Side-chain changes in a minibinder directed at a rosid WLM domain protein

The target was a WLM domain-containing protein from rosids, and the sequence used may represent a single domain of it.

Target sequence: MFWKIKVLKRKPGEKEAKKISEKIAKQVQPIMPKHKWRFKLLSEFYSNNPAFLGLTVGAGIHVKLRLRRPNRDWDFYPFDQVLDPMLHELCHNAHGPHNASFYKLWDELRKVHFHSFR

The binder was an 87-residue minibinder with the starting sequence: MDELERVIRRMSLSDLRQFRDDLRNAIEELEREGEEDMPVNIDISMLPPGSGPRVYIHAQLSYSEMKRKLRRLRELIREKEEEERRQ

Computed backbone of the complex, before any changes:
């Protein structure tokens, strides 16, 4: 499945936000067919509450992720801090509740995706 | 009170409106695809102030639960709009 990517257009650093979003999508793309997951849209998340990092509503069709620190439009989070919530959302396509199977899958995905930078 | 309701009660008006729109869109997508029997996930990811760990709040809702939650969000939005008008 090819991801559609939307980033915030009125903020500076739109190219960097898009690059990060594309990197996330590319990194998780190989797992999508294996698990038959249905994510189709990755959007940059905004909230005036700096503690909110993401909000996803649906059958995994749209994922929203905050990419940059609040009120610091050029200060992007480290990639693995954005990737981990993405992996979390992907696991909910296989396991609704936060049960043992959920955490096992999330841990497995972390080992695959973060291991490449050890 | 469940974790999702607790978070919703603390949302700003703009966050509530975003959640309402996302929930409405999810309901419409289920109806368009004829998938009203499929559950829908709501996931909220938060980083509390200080040194606490990242928090993930998850709820899985049936179609009827989604419609009830949408009604609840509309009520909260109206209440918050009224409150802001009186200030």
């Amino acid at each position: 499945m090819f991801w559609k990517i939307k980033v915030l257009k009125r903020k500076p650093g739109e190219k960097e936000a898009k690059k990060i979003s594309e990197k996330i999508a590319k990194q998780v793309q190989p797992i999508m067919p294996k698990h038959k997951w249905r994510f189709k849209l990755l959007s940059e998340f905004y909230s005036n509450n700096p503690a909110f990092l993401g909000l996803t509503v649906g059958a995994g069709i749209h994922v929203k992720l905050r990419l940059r620190r609040p009120n610091r439009d050029w200060d992007f989070y480290p990639f693995d801090q954005v990737l981990d919530p993405m992996l979390h959302e992907l696991c909910h396509n296989a396991h609704g509740p936060h049960n043992a199977s959920f955490y096992k899958l999330w841990d497995e995905l972390r080992k695959v995706h973060f291991h490449s930078f050890r | 009170m469940d974790e999702l309701e607790r978070v919703i009660r603390r949302m700003s008006l703009s966050d509530l409106r975003q959640f309402r729109d996302d929930l409405r869109n999810a309901i419409e997508e289920l109806e368009r695809e004829g998938e009203e029997d499929m559950p829908v996930n709501i996931d909220i990811s938060m980083l509390p102030p200080g040194s606490g760990p990242r928090v993930y709040i998850h709820a899985q809702l049936s179609y009827s639960e989604m419609k009830r939650k949408l009604r609840r969000l509309r009520e909260l939005i109206r209440e918050k709009e009224e409150e802001e008008r009186r200030q």

The site on the target comprised a strand running from Leu53 to Val57, the preceding loop with Ala51 and Phe52, and a neighbouring region containing His88, Glu89, His92 and His98. The binder's first strand paired with the target strand, and its second helix and second strand lay against the surrounding surface. All structures and outcomes described here were computed, not measured, and real binding may differ. Each step was compared with the reference, the best design up to that point.

1. For the R54M variant, predicted binding was far worse. Arg54, in a binder loop, had rested against the target's Leu53 and Pro85, whereas the variant could not be placed reliably on the target. Methionine offers a similar flexible chain without the charged tip, so that tip may have mattered, although the original contacts did not show why.

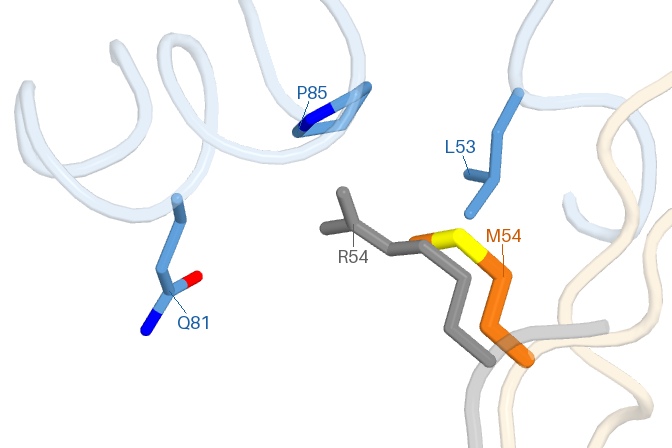
The R54M swap near target Leu53, Gln81 and Pro85, with the old side chain in gray, the new one in orange and target residues in blue. Each close-up shows one of several predicted models, with close polar atoms joined by dashes; a bond that most other predictions lack is treated as absent in the text.

2. D43S brought a probable impairment of binding. Asp43, in the binder's first strand, had formed a backbone hydrogen bond with target Thr56 and a hydrogen bond with His92, while lying close to the like-charged Glu89. Serine only grazed these residues, and the bond from binder Ser12 to target Asn48 also disappeared. Any relief of charge repulsion apparently failed to make up for the lost contacts.

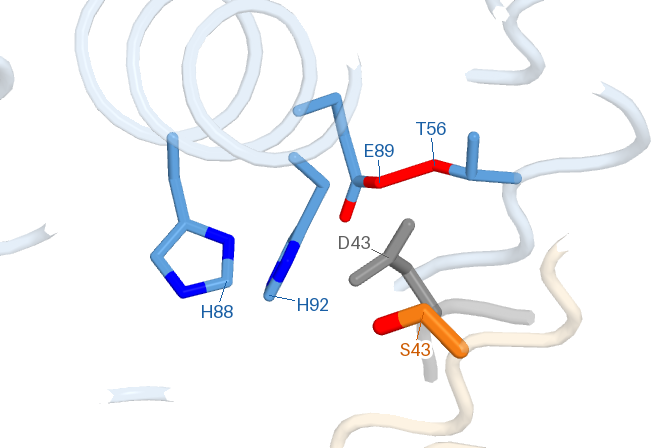
The D43S swap with target Thr56, His88, Glu89 and His92.

3. When I44L was introduced, the computed verdict was weaker binding. Ile44, in the same binder strand, had packed against target Phe52 and Leu55. Leucine met Ala51 and Phe52 instead, and the link between binder Ser12 and target Asn48 was again lost. Since the two side chains are equal in size, shape was the likely cause: isoleucine branches next to the backbone, which suits a strand.

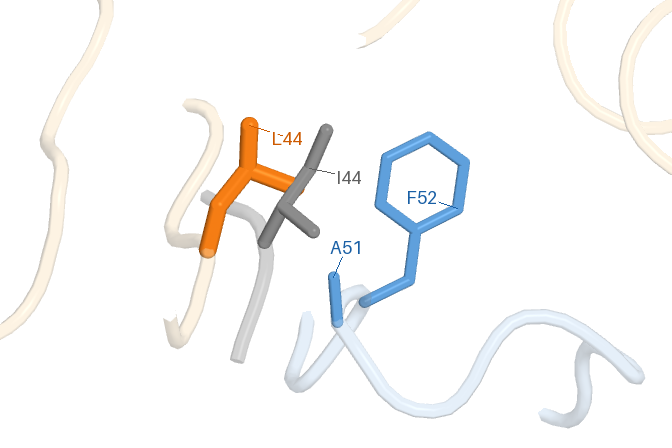
The I44L swap beside target Ala51 and Phe52, with the old binder laid onto the new pose.

4. With F19W, the binder was expected to hold the target far less avidly. Phe19, in the binder's second helix, had lain on target Leu55 and Val57, and the tryptophan variant had no dependable binding mode. The larger ring system was probably too bulky for the space between helix and target strand.

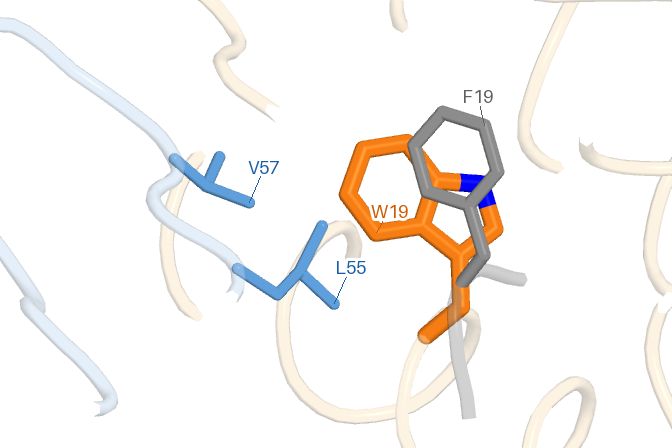
The F19W swap with target Leu55 and Val57.

5. Introducing S14K produced a steep decline in predicted binding. Ser14, in the binder's second helix, had made only glancing contact with target Asn48, yet no convincing complex was obtained with lysine. So marginal a contact did not explain the size of the effect.

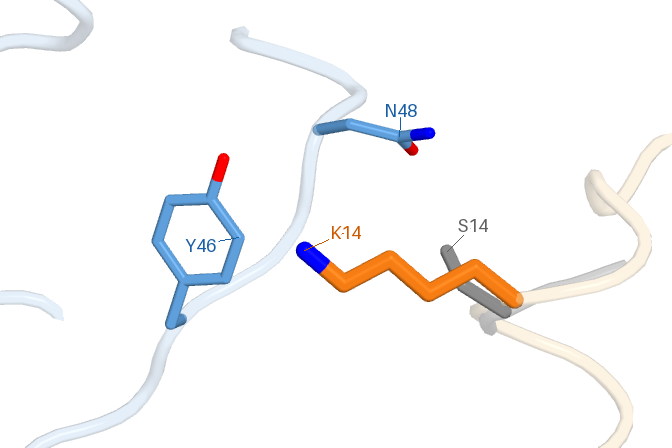
The S14K swap near target Tyr46 and Asn48, with the variant laid onto the earlier design's pose.

6. Variant Y56A showed a loss of predicted affinity. Tyr56, in the binder's second strand, had packed against target His88 and Trp106. Alanine scarcely reached His88 and His98, and binder Ser12 lost its bond to target Asn48. A methyl group presumably could not replace the broad surface that the ring had presented to these aromatic neighbours.

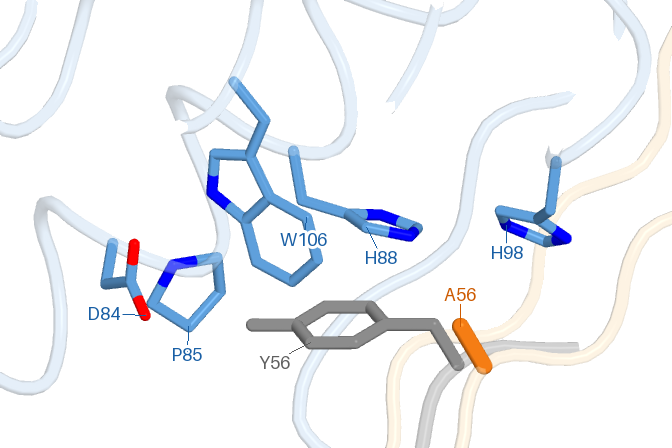
The Y56A swap with target Asp84, Pro85, His88, His98 and Trp106.

7. For the I44K variant, the modelled interface was much poorer. The packing of binder Ile44 on target Phe52 and Leu55 gave way to an uncertain placement of the whole binder. Burying a charge among nonpolar side chains is costly, which may explain why lysine fared even worse than leucine had.

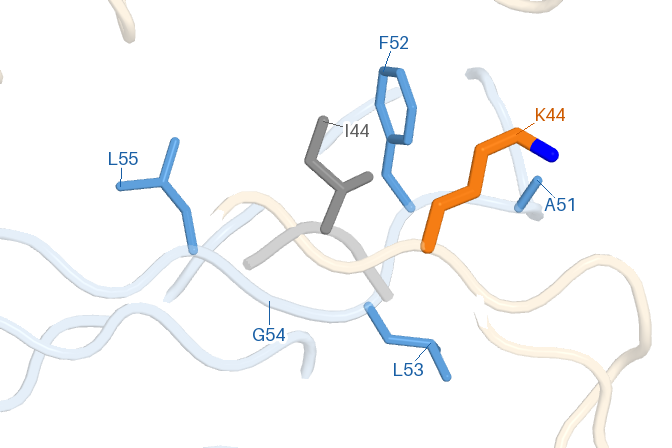
The I44K swap beside the target segment from Ala51 to Leu55.

8. M46S gave a probable, and severe, impairment of binding. Met46, in the binder's first strand, had covered target Ala51 and Phe52, and with serine no reliable arrangement emerged. A short polar side chain would be expected to leave this hydrophobic patch unfilled.

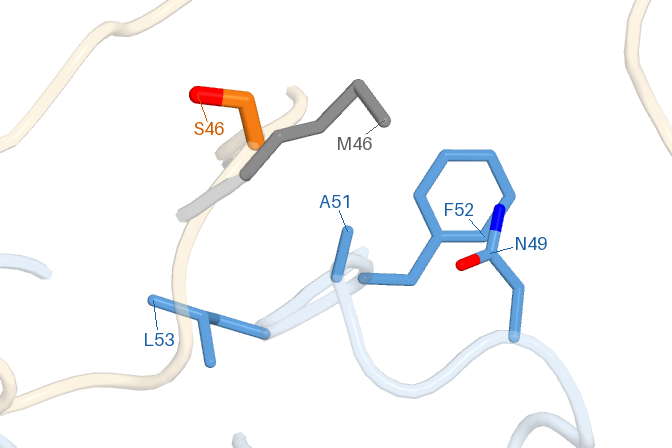
The M46S swap near target Asn49, Ala51, Phe52 and Leu53, with the variant laid onto the earlier design's pose.

9. Once Q18H was introduced, the predicted verdict was a major impairment. Gln18, in the binder's second helix, had packed on target Phe45 and hydrogen bonded to both Lys64 and the backbone of Tyr46. The histidine variant could not be positioned with confidence. A glutamine amide can donate and accept bonds at the end of a flexible arm, a geometry that the shorter, stiffer histidine probably could not reproduce.

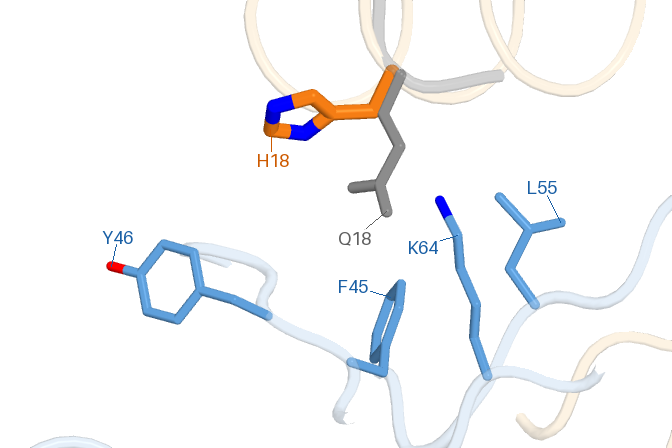
The Q18H swap with target Phe45, Tyr46, Leu55 and Lys64, the variant being laid onto the earlier design's pose.

10. With D43E, the binder was predicted to bind more avidly. Like aspartate, Glu43 kept the backbone bond to target Thr56, but its hydrogen bonds extended beyond His92 to His88 and His98. The extra methylene apparently carried the carboxylate into this histidine cluster. That seemed to outweigh the continued proximity of target Glu89 and the loss of packing between binder Ile42 and target Val57, and between binder Ile44 and target Leu55. This variant became the reference.

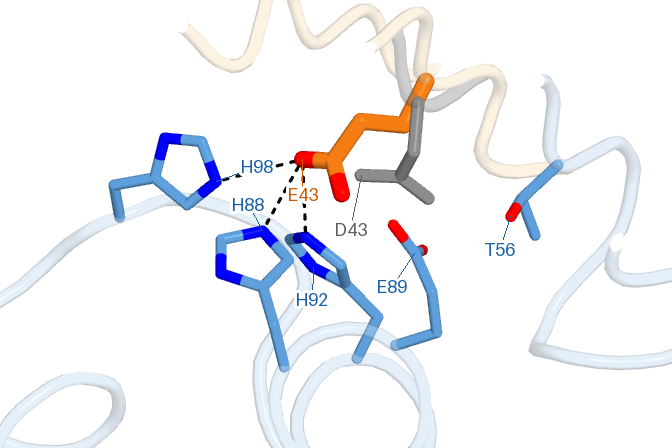
The D43E swap with target Thr56, His88, Glu89, His92 and His98.

11. Introducing D15N led to a sharp fall in computed binding. Asp15, in the binder's second helix, had hydrogen bonded to target Ser47 and rested on Phe52, whereas the asparagine variant lacked a trustworthy pose. As the two residues are nearly identical in size, the negative charge or the stronger accepting ability of the carboxylate was probably needed.

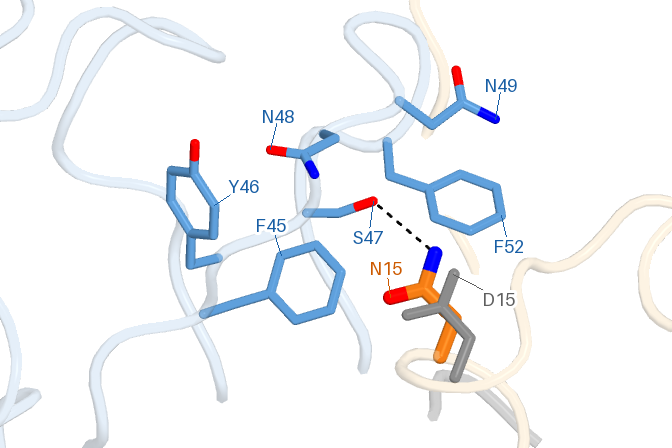
The D15N swap with target Phe45, Tyr46, Ser47, Asn48, Asn49 and Phe52.

12. Variant F19L showed a gain in predicted affinity. Binder Phe19 had touched target Leu55 and Val57, while leucine packed on Leu55 alone. Elsewhere, binder Glu33 gained salt bridges to target Arg38 and Lys40, although binder Asn41 lost a bond to the backbone of target His92, and packing lapsed between binder Glu43 and target His92 and between binder Met46 and target Ala51. Taken with the tryptophan result, this suggested that a smaller hydrophobic residue let the helix settle more comfortably. The new reference carried D43E/F19L.

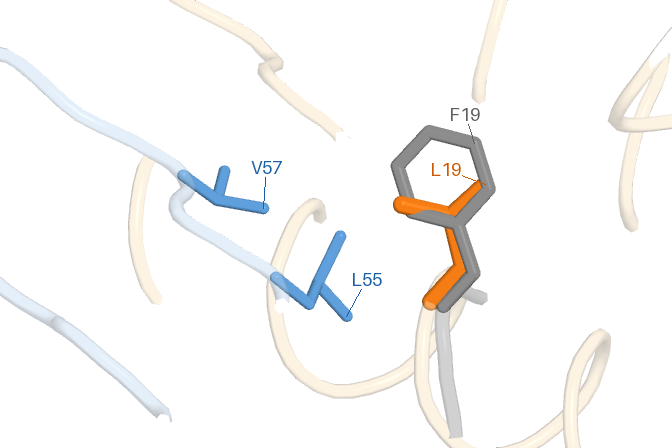
The F19L swap with target Leu55 and Val57.

13. For the P39K/S45H/L47Y/H58Y variant, the interface was predicted to bind better. Binder His45 retained the backbone pairing of serine with target Leu53 and Gly54, and added packing on both and on Pro85, which binder Arg54 ceased to contact. Binder Tyr47 kept the backbone bond to target Ala51 and packed on that residue as well as Leu53. Binder Tyr58 gave up the histidine's hydrogen bond to target His92 but kept the bond to the Gly96 backbone, spreading over His92, Gly96, Pro97 and His98. Binder Lys39 merely brushed target Ala59. Broader ring packing was a plausible explanation, though no single swap could be credited. All four passed into the reference.

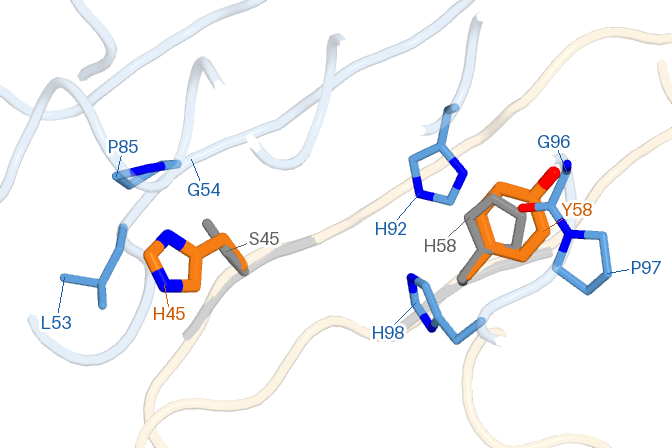
The S45H/H58Y swaps with target Leu53, Gly54, Pro85, His92, Gly96, Pro97 and His98.

14. M46G caused a probable impairment of binding, and a large one. Binder Met46 had packed on target Phe52, whereas glycine made only faint contact with Ala51 and Leu53. Binder Ile44 moved into contact with target Phe52, but binder Tyr47 lost its packing on target Ala51. As with serine, removing the long nonpolar side chain appeared to be the problem, perhaps compounded by the flexibility of glycine.

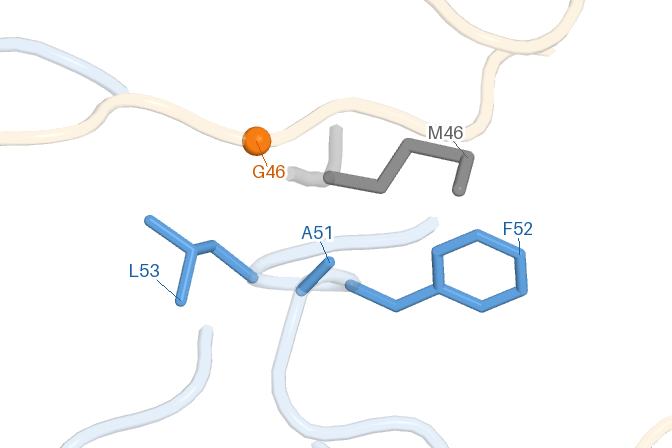
The M46G swap with target Ala51, Phe52 and Leu53.

15. When S14N/V40I/E43D/Y47F was introduced, the modelled verdict was impairment. Binder Asp43 bonded to target His88 and His92 but no longer to His98, and it packed against the like-charged Glu89. Binder Ile40 and Phe47 preserved their predecessors' contacts, and Asn14 had no persistent partner. Binder Val7 lost target Phe52, while binder Ile44 and Met46 gained packing on target Phe52 and Ala51, respectively. The shortened acid was a likely contributor in light of step 10, but the other swaps could not be excluded.

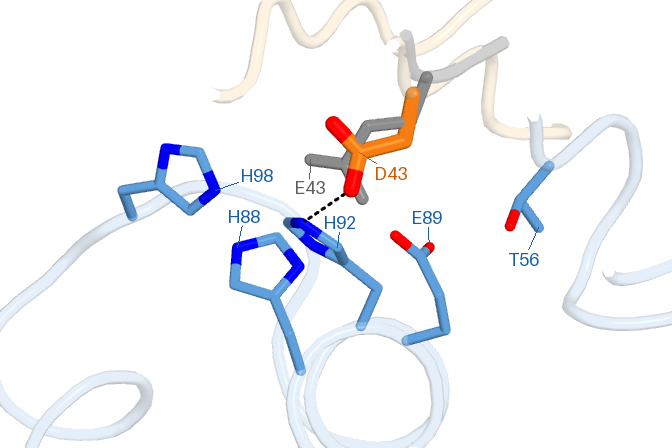
The E43D swap with target Thr56, His88, Glu89, His92 and His98.

16. With D22E/E33K/E43R/Y47R, the binder was expected to bind far less avidly. Binder Arg43 formed a salt bridge with target Glu89 but lost the hydrogen bonds to the histidines. Binder Lys33 brought a positive charge close to target Arg38, and binder Arg47 no longer packed on target Ala51. Binder Glu22 preserved the salt bridge to target Lys64, while binder Tyr58 lost its bond to target Gly96 and its packing on His98. The blame could not be apportioned, but the new salt bridge was evidently insufficient to offset the other changes.

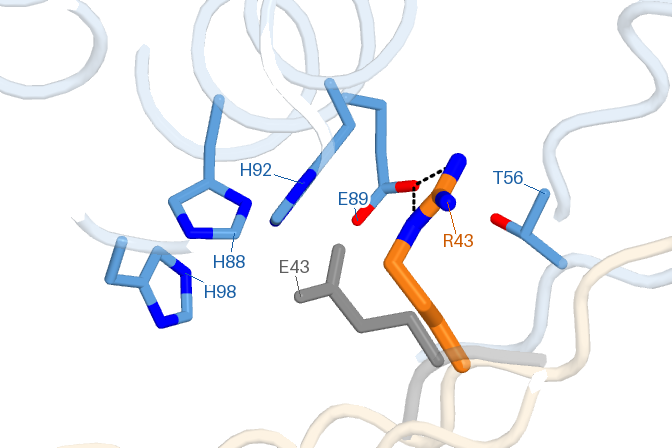
The E43R swap with target Thr56, His88, Glu89, His92 and His98.

17. Introducing I44V produced no clear shift in predicted binding. In this reference, binder Ile44 only skimmed target Gly54 and Leu55, and valine packed on Phe52. Valine shares the nonpolar character and early branching of isoleucine, which may explain why it was tolerated when leucine and lysine, tested on the starting design, were not. The reference was retained.

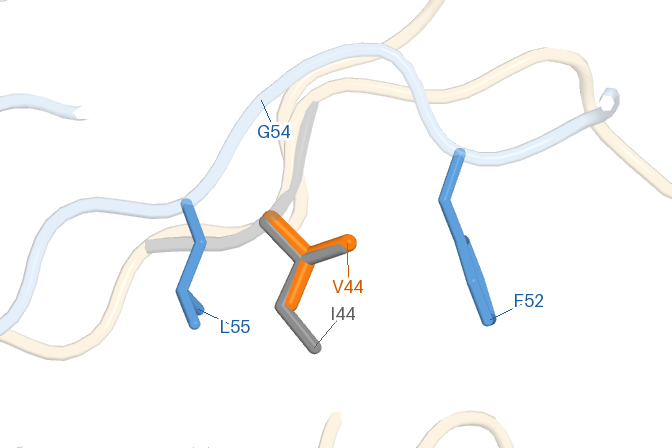
The I44V swap with target Phe52, Gly54 and Leu55.

The best design overall was that of step 13, carrying F19L/P39K/D43E/S45H/L47Y/H58Y. It had a confidently modelled interface and was predicted to bind far better than the starting design.

Final sequence: MDELERVIRRMSLSDLRQLRDDLRNAIEELEREGEEDMKVNIEIHMYPPGSGPRVYIYAQLSYSEMKRKLRRLRELIREKEEEERRQ

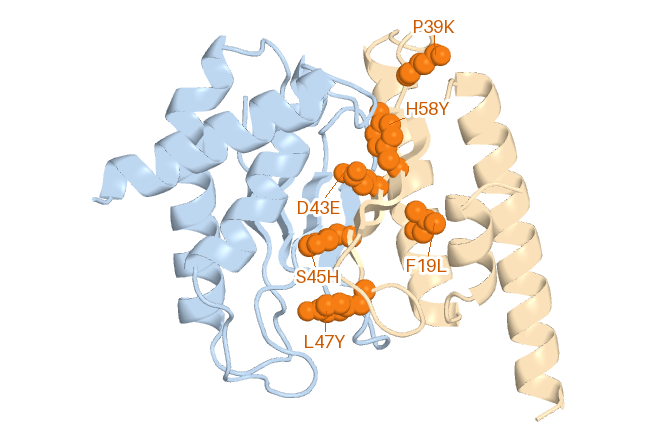
The whole final complex, with the target in pale blue, the binder in pale orange and the side chains that differ from the start as orange spheres.

The predictions favored a binder whose first strand paired with the target's strand and placed a glutamate at position 43, long enough to reach target His88, His92 and His98. Around target Phe52 and Leu55, they favored well-fitted hydrophobic residues on the binder: methionine at 46, isoleucine or valine at 44, and leucine at 19. Binder Asp15 and Gln18 supplied polar contacts that close substitutes did not replace, and Ser14, Arg54 and the ring of Tyr56 were also best retained. Rings at binder positions 45, 47 and 58 were favored as part of a group that included Lys39.

The predictions disfavored a shorter side chain at binder position 43, leucine or lysine at 44, small residues at 46 or 56, and tryptophan at 19. They also disfavored lysine at 14 and the combination that placed positive charges at 33, 43 and 47.